# Paired edits in a minibinder against a Fretibacterium DUF4279 protein

The binder covered a surface of the Fretibacterium DUF4279 domain-containing protein made mostly of β-strands and their adjoining loops. Aromatic and small hydrophobic side chains lay there among polar and charged ones.

Target sequence: MKKKSSVYPQIQVDFSVFYPSPLDVITNLLGVEPKKCRQTVVIPNPLYYWYMVTEQSHCRCLQEKFDEMISMLGKLGAKVEVLQQLVKDYEIGVDFGGVVVMKNGDAPELCLSKETIALLASLNAQFGIALYKP

Starting 89-residue binder: MDLKKYVESVAKFERGDEIVTLYVLRKGEYTYVFVVIEEGGKTKYDILKLPRGQKLSEPTLFRLAAYEIEKLEYLSKEEFERRVLEILQ

Predicted structure:
Amino acid sequence: MKKKSSVYPQIQVDFSVFYPSPLDVITNLLGVEPKKCRQTVVIPNPLYYWYMVTEQSHCRCLQEKFDEMISMLGKLGAKVEVLQQLVKDYEIGVDFGGVVVMKNGDAPELCLSKETIALLASLNAQFGIALYKP
Amino acid sequence: MDLKKYVESVAKFERGDEIVTLYVLRKGEYTYVFVVIEEGGKTKYDILKLPRGQKLSEPTLFRLAAYEIEKLEYLSKEEFERRVLEILQ
């Protein structure tokens, strides 16, 4: 039987925007396709989410998956400057976060670059990490 | 059984071709998250048990739904319903 091929944790990063009303105006202004972005509604007090998540993959470093998420947003045409303006004009909420699964590997490096931190601040973004050790 | 009637909140997410519904109930020492995943007529079930003091904001619920469930096995419908009834009483 082969040894498991990686000691790295499995990491995915997510990004979402949220608002009390349907997000179609916001997604149209961002230039993104709704069906590719997944949507949800929370009950009983509706809060509409448009969101993306990276693939879950073995990775040592949270920053690397954040970079992947930023690249995915760019491929959708979502410009950071447009998002910054939407946060300001519509007071939409922004969340970045991650899920780390450590069943087959070591703990990750949870460092974020100064540039990433500045980006989060410019979006007034919330940030959260869920850690799982099954 | 209509879980919505017995829980504190419900979050529903689309994830590719799957629809994930999370039912949140705080009871006893725990916060339970009943997980129902529907895809193409098939339904998968799971139950997460978290410390009671953990607050589940909407981003946290989204993260739970976005987490690819690392459990190797999901519960059968019968086992899920049995455990839910045990928790509700």
């Amino acid at each position: 039987m082969k040894k498991k091929s990686s000691v790295y944790p499995q990491i995915q990063v997510d990004f979402s925007v949220f608002y009390p009303s349907p997000l179609d105006v916001i997604t149209n202004l961002l230039g993104v396709e709704p069906k590719k972005c997944r949507q949800t509604v929370v009950i009983p007090n509706p809060l509409y989410y448009w969101y993306m998540v990276t693939e879950q993959s073995h990775c040592r470093c949270l920053q690397e998956k954040f970079d992947e998420m930023i690249s995915m947003l760019g491929k959708l045409g979502a410009k950071v400057e447009v998002l910054q303006q939407l946060v300001k004009d519509y007071e939409i909420g922004v969340d970045f976060g991650g899920v780390v699964v450590m069943k087959n590997g070591d703990a990750p490096e949870l460092c974020l670059s100064k540039e990433t931190i500045a980006l989060l601040a410019s979006l007034n973004a919330q940030f959260g990490i869920a850690l799982y050790k099954p | 059984m209509d879980l919505k009637k017995y829980v504190e909140s419900v979050a529903k997410f689309e994830r590719g071709d799957e629809i994930v519904t999370l039912y949140v109930l705080r009871k006893g020492e725990y916060t339970y998250v009943f997980v129902v995943i529907e895809e193409g007529g098939k339904t998968k079930y799971d139950i997460l048990k978290l410390p009671r003091g953990q607050k589940l904001s909407e981003p946290t619920l989204f993260r739970l739904a976005a987490y690819e469930i690392e459990k190797l096995e999901y519960l059968s419908k019968e086992e899920f319903e049995r455990r839910v009834l045990e928790i509700l009483q």

Every structure and binding outcome came from prediction, not measurement. Each mutant was built on and compared with the baseline, the best design up to that point. Edits always refer to binder residues.

## V10Y+A66H

V10Y in strand 1 and A66H in helix 1 left computed binding about level. Neither this mutant nor the starting design could be placed reliably on the target, so contacts offered no explanation. The start remained the baseline.

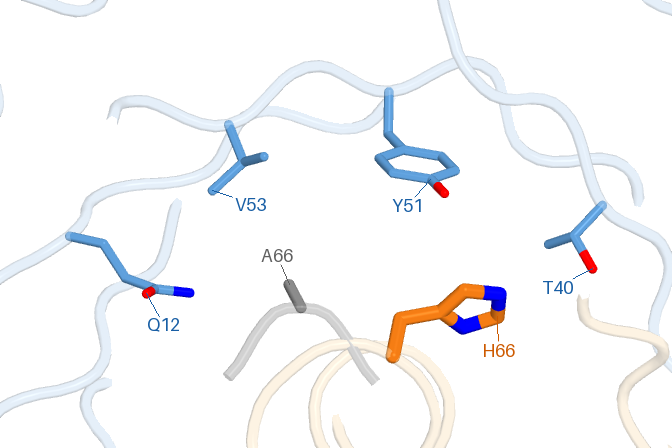
A66H is shown with target Q12, T40, Y51 and V53, with the old side chain gray, the new one orange and target residues blue. Here and below, any dashes link polar atoms that lie close in one sampled model; a bond that most other predictions lack is treated as absent in the text.

## K12E+R63K

Predicted affinity decreased with K12E+R63K. The first edit reversed a charge in strand 1, and the second kept a positive charge in helix 1 but gave up arginine's branched hydrogen-bonding group. Without a dependable binding geometry, the cause stayed open.

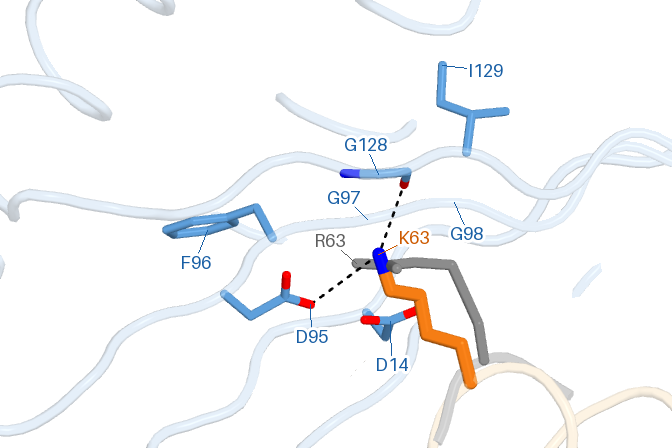
R63K is shown with target D14, D95 and G128.

## F13N+F62Y

With F13N+F62Y, computed binding went down. Phenylalanines in strand 1 and helix 1 both became more polar residues, but the binder's placement was too uncertain to tie the loss to any contact.

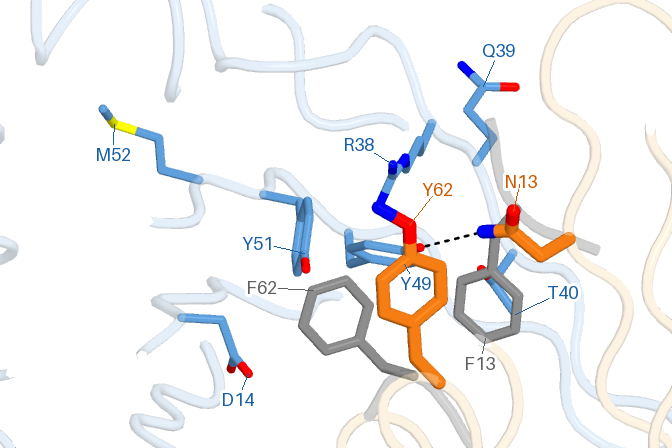
F13N and F62Y appear with target R38, T40, Y49 and Y51.

## E14K+E70S

E14K+E70S made little difference to predicted affinity. Strand 1 and helix 1 each lost an acidic side chain, and the model still did not settle on a binding mode.

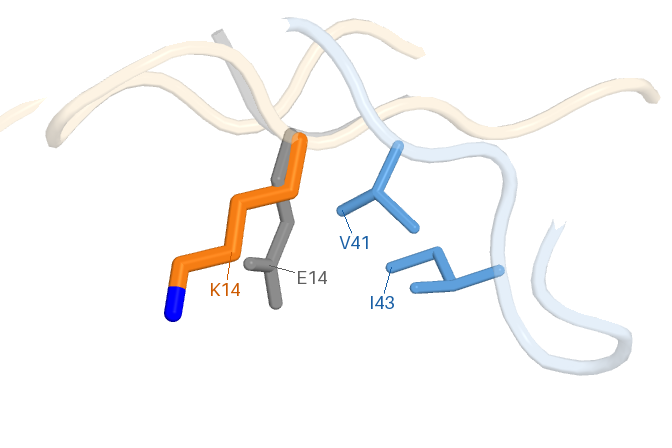
E14K appears with target V41 and I43, with the old binder overlaid on the new pose.

## E8L+R63H

The E8L+R63H mutant had lower predicted affinity than the baseline. It made a strand 1 position hydrophobic and replaced the helix arginine with a shorter, mostly neutral histidine. No trustworthy contacts were available to explain the decrease.

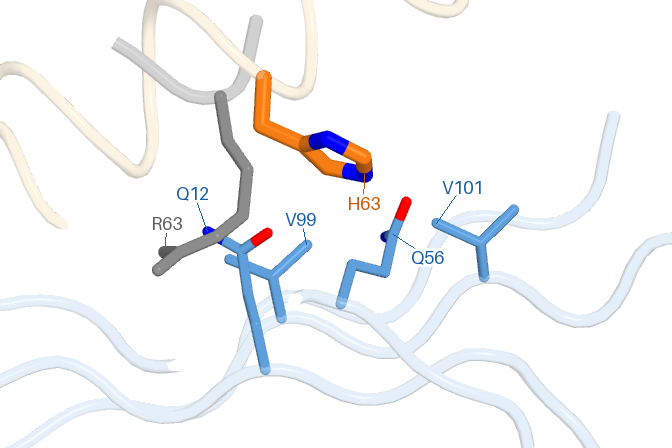
R63H is drawn with target Q12, Q56, V99 and V101, with the old binder overlaid on the new pose.

## F62N+R63H

Computed binding held steady with F62N+R63H. This complex was defined well enough to inspect: in helix 1, N62 hydrogen-bonded to target T40 and Y51 and lay against Y49 and Y51, while H63 hydrogen-bonded to target D14. These plausible polar contacts brought no net advantage, and the start remained the baseline.

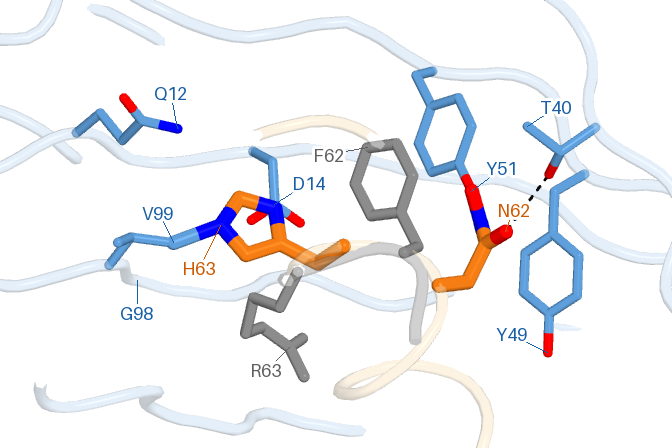
F62N and R63H are shown with target D14, T40, Y49 and Y51.

## S57N+I69S

S57N+I69S increased predicted affinity greatly. N57, in a loop, made no persistent contact with the target, whereas S69 in helix 1 hydrogen-bonded to target K36. A small hydroxyl group may have suited this charged neighborhood better than isoleucine, although an indirect effect of N57 on the loop was also possible. Both edits entered the baseline.

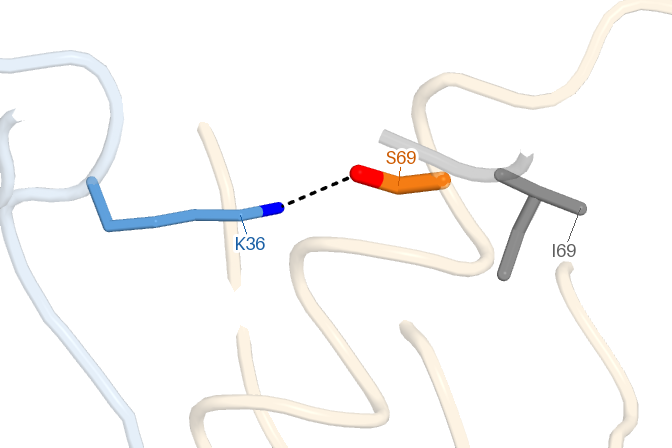
I69S is shown with target K36, with the old binder overlaid on the new pose.

## R15Y+Y67I

Computed binding went down sharply with R15Y+Y67I. In the baseline, R15 in strand 1 lay against the like-charged target K36, and Y67 in helix 1 rested on target Q12 and V99. The mutant could no longer be positioned with confidence. Losing the broad ring at 67 may have outweighed any relief of charge repulsion, but the edits were not tested separately.

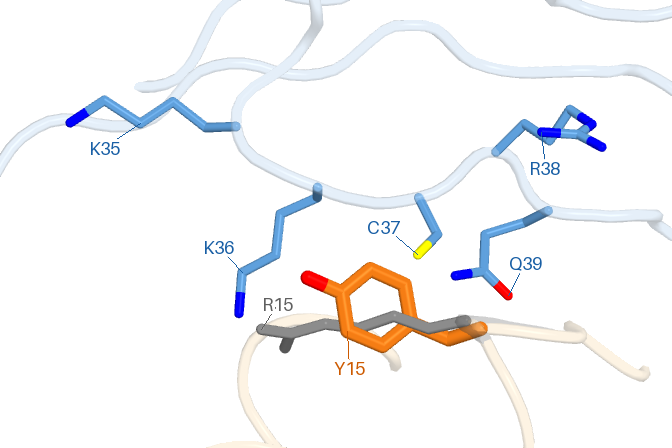
R15Y appears with target K35, K36 and R38.

## R15F+L48A

With R15F+L48A, computed binding went up sharply. The positive charge beside target K36 was gone, and F15 lay against target R38, with which it also formed a backbone hydrogen bond. In strand 4, A48 kept leucine's contact with target Y132. Nearby, binder K49 gained a backbone-to-backbone hydrogen bond with target K133, and binder L50 shifted from target Y132 to A130 and L131.

Reduced repulsion and a closer fit of strand 4 could both have contributed. The pair was carried forward.

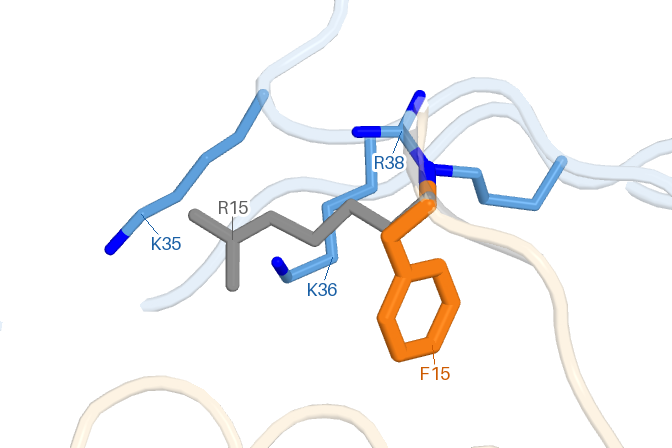
R15F appears with target K35, K36 and R38.

## A11G+E70N

Predicted affinity was essentially unchanged by A11G+E70N. Position 11 in strand 1 made no lasting target contact in either form. N70 in helix 1 added a hydrogen bond to target R38, and binder Q54 reached target A130, but the extra contacts did not displace the baseline.

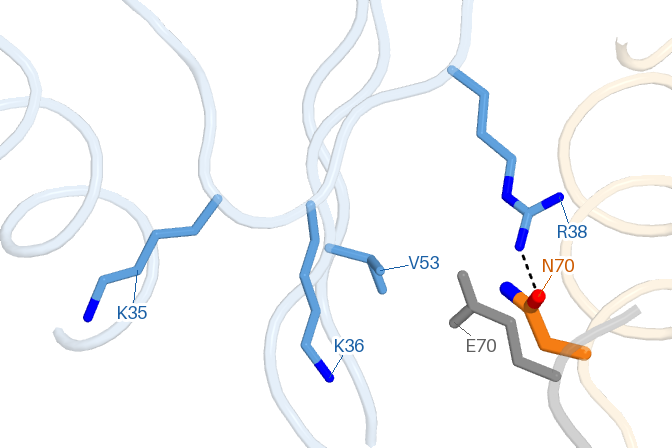
E70N is drawn with target K36, R38 and V53.

## Y67N+E68F

Y67N+E68F caused a large decrease in predicted affinity. Binder Y67 had spanned target Q12, V99 and Y132; the smaller N67 still touched V99 and hydrogen-bonded to the other two. Next along the helix, F68 lost the glutamate's hydrogen bond to target Y132 and only grazed that residue. Binder L50 and P51 also lost contact with target L131. The new polar bonds apparently could not make up for these losses.

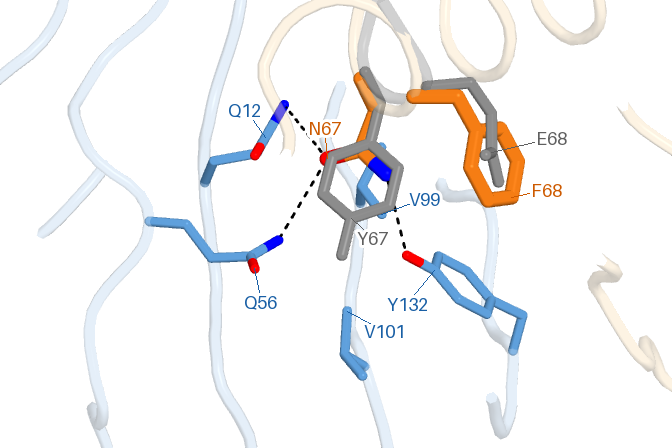
Y67N and E68F are shown with target Q12, V99 and Y132.

## A66E+E68I

For A66E+E68I, computed binding fell far below the baseline. E66 kept alanine's contact with target Y51, added a hydrogen bond to it and reached target K36. I68 touched target Y132, but its side chain could not hydrogen-bond. Binder L64 also lost contact with Y132, and binder Y67 with target Q12. As in the previous mutant, removing E68 was a plausible cause, though not an isolated one.

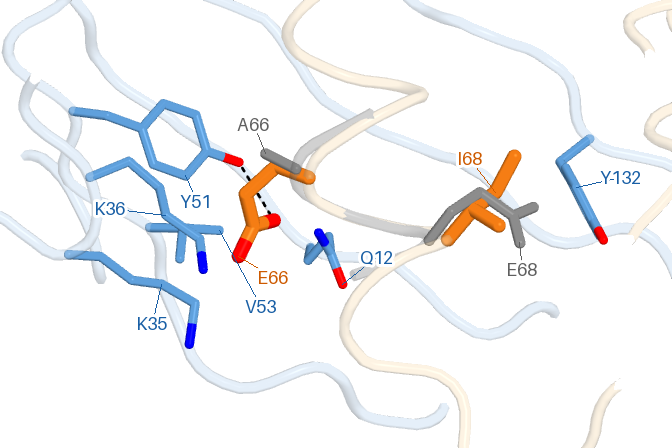
A66E and E68I are shown with target K36, Y51 and Y132.

## A11I+E58T

A11I+E58T left predicted affinity about where it was. I11 reached from strand 1 to target V42, while T58 in helix 1 only brushed target L47 and Y49, as glutamate had. Both positions appeared peripheral, and neither edit was kept.

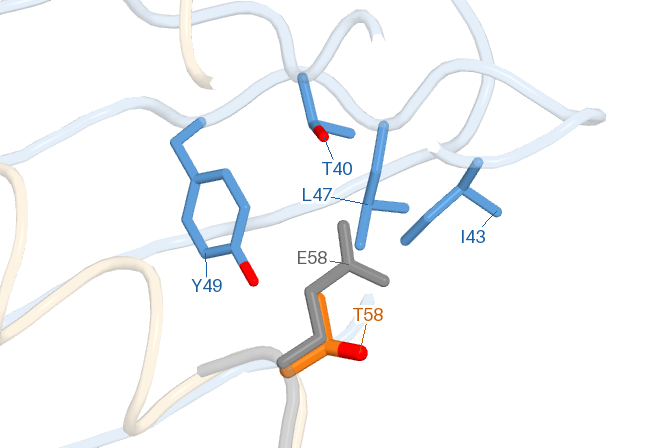
E58T appears with target L47 and Y49.

## K49D+Q54F

Predicted affinity decreased steeply with K49D+Q54F. In strand 4, D49 lost the backbone pairing with target K133, and binder P51 lost contact with target L131 and K133. In the binder loop, Q54 had hydrogen-bonded to the backbone of target I129 and L131, whereas F54 merely rested against I129. Together, the edits probably loosened the binder's hold on this stretch of target backbone.

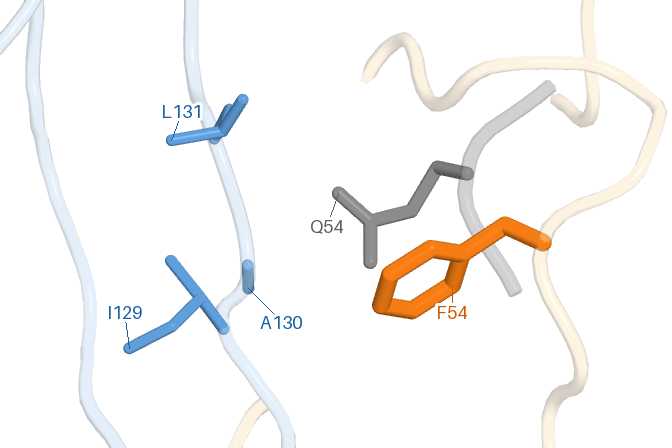
Q54F is drawn with target I129, A130 and L131.

## F15W+Y67R

F15W+Y67R sent computed binding down by a wide margin. W15 covered target R38 and T40 but lacked the backbone hydrogen bond to R38. R67 kept contact with target V99 and hydrogen-bonded to target Q56, yet gave up Q12 and Y132. The result again suggested that tyrosine's ring suited position 67, although tryptophan may have shared the blame.

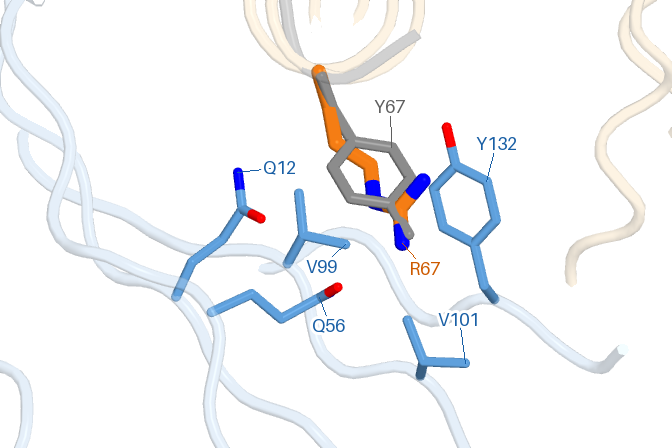
Y67R is shown with target Q12, Q56, V99 and Y132.

## G16Q+A66Y

Computed binding scarcely moved with G16Q+A66Y. Loop position 16 had no stable target contact before or after. In helix 1, Y66 retained the contact with target Y51 and extended to target K35, so a large ring seemed to fit without clear benefit. The baseline was retained.

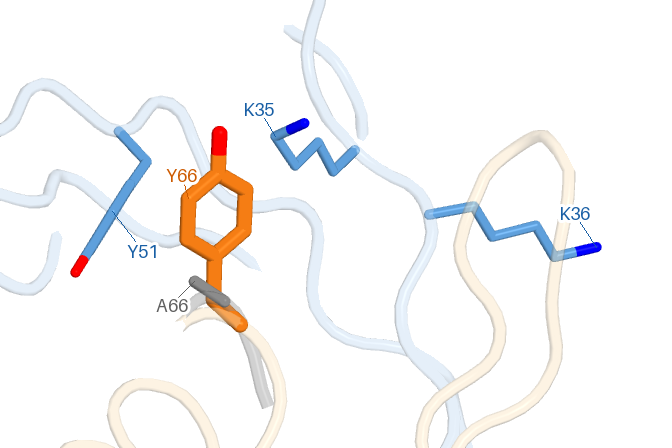
A66Y appears with target K35, K36 and Y51.

## E58Q+L64I

Predicted affinity increased with E58Q+L64I, both in helix 1. Q58 removed a negative charge and lightly touched target V42 as well as L47 and Y49. I64 kept leucine's contact with target A130 but released Y132, which binder L50 now contacted. Repacking around Y132 may have helped, but these small shifts did not clearly explain the gain. Both edits were kept.

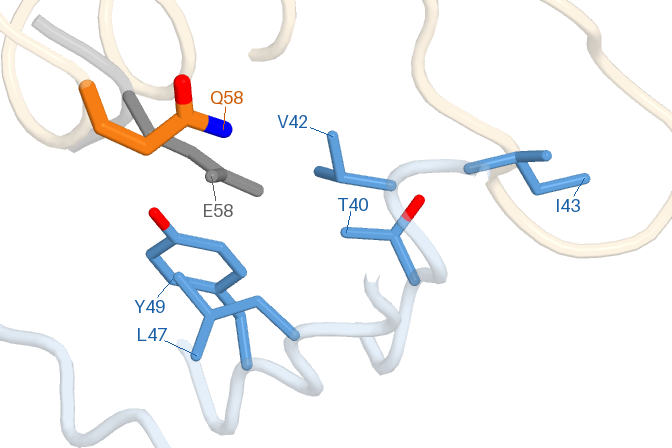
E58Q is shown with target V42, L47 and Y49.

## S57N+I69S+R15F+L48A+E58Q+L64I

The best design of the series combined these six edits. Its predicted affinity was far above that of the start, and its interface was modelled with confidence.

Final sequence: MDLKKYVESVAKFEFGDEIVTLYVLRKGEYTYVFVVIEEGGKTKYDIAKLPRGQKLNQPTLFRIAAYESEKLEYLSKEEFERRVLEILQ

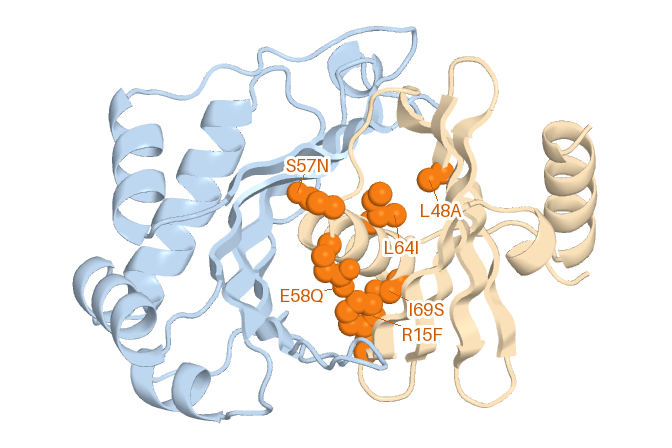
The whole final complex is shown with the target pale blue, the binder pale orange and side chains that differ from the start as orange spheres.

## What the predictions favored against this target

The predictions favored a helix that laid aromatic rings on the target's strands and supplied matched polar partners. Binder Y67 covered target Q12, V99 and Y132, and binder F62 covered target T40, Y49 and Y51. Binder E68 hydrogen-bonded to target Y132, while binder R63 formed salt bridges with target D14 and D95. Mutants lacking R63 were level or worse, but were tried only in the poorly defined starting design.

Along target I129 to K133, the favored arrangement combined backbone pairing from binder K49, a hydrogen-bonding glutamine at 54, a small residue at 48 and hydrophobic packing from L50, P51 and I64. Near target K36 and R38, it was neutral or acidic: in the final model, binder F15 lay against R38, S69 hydrogen-bonded to it, and E18 and E70 formed salt bridges with it.

The predictions argued against replacing Y67, making position 68 hydrophobic, disrupting the hydrogen bonds at 49 and 54, or keeping a positive charge at 15. Because all edits came in pairs, these single-position preferences remained inferences. Added contacts alone, as at 11, 66 and 70, were no guarantee that computed binding would go up.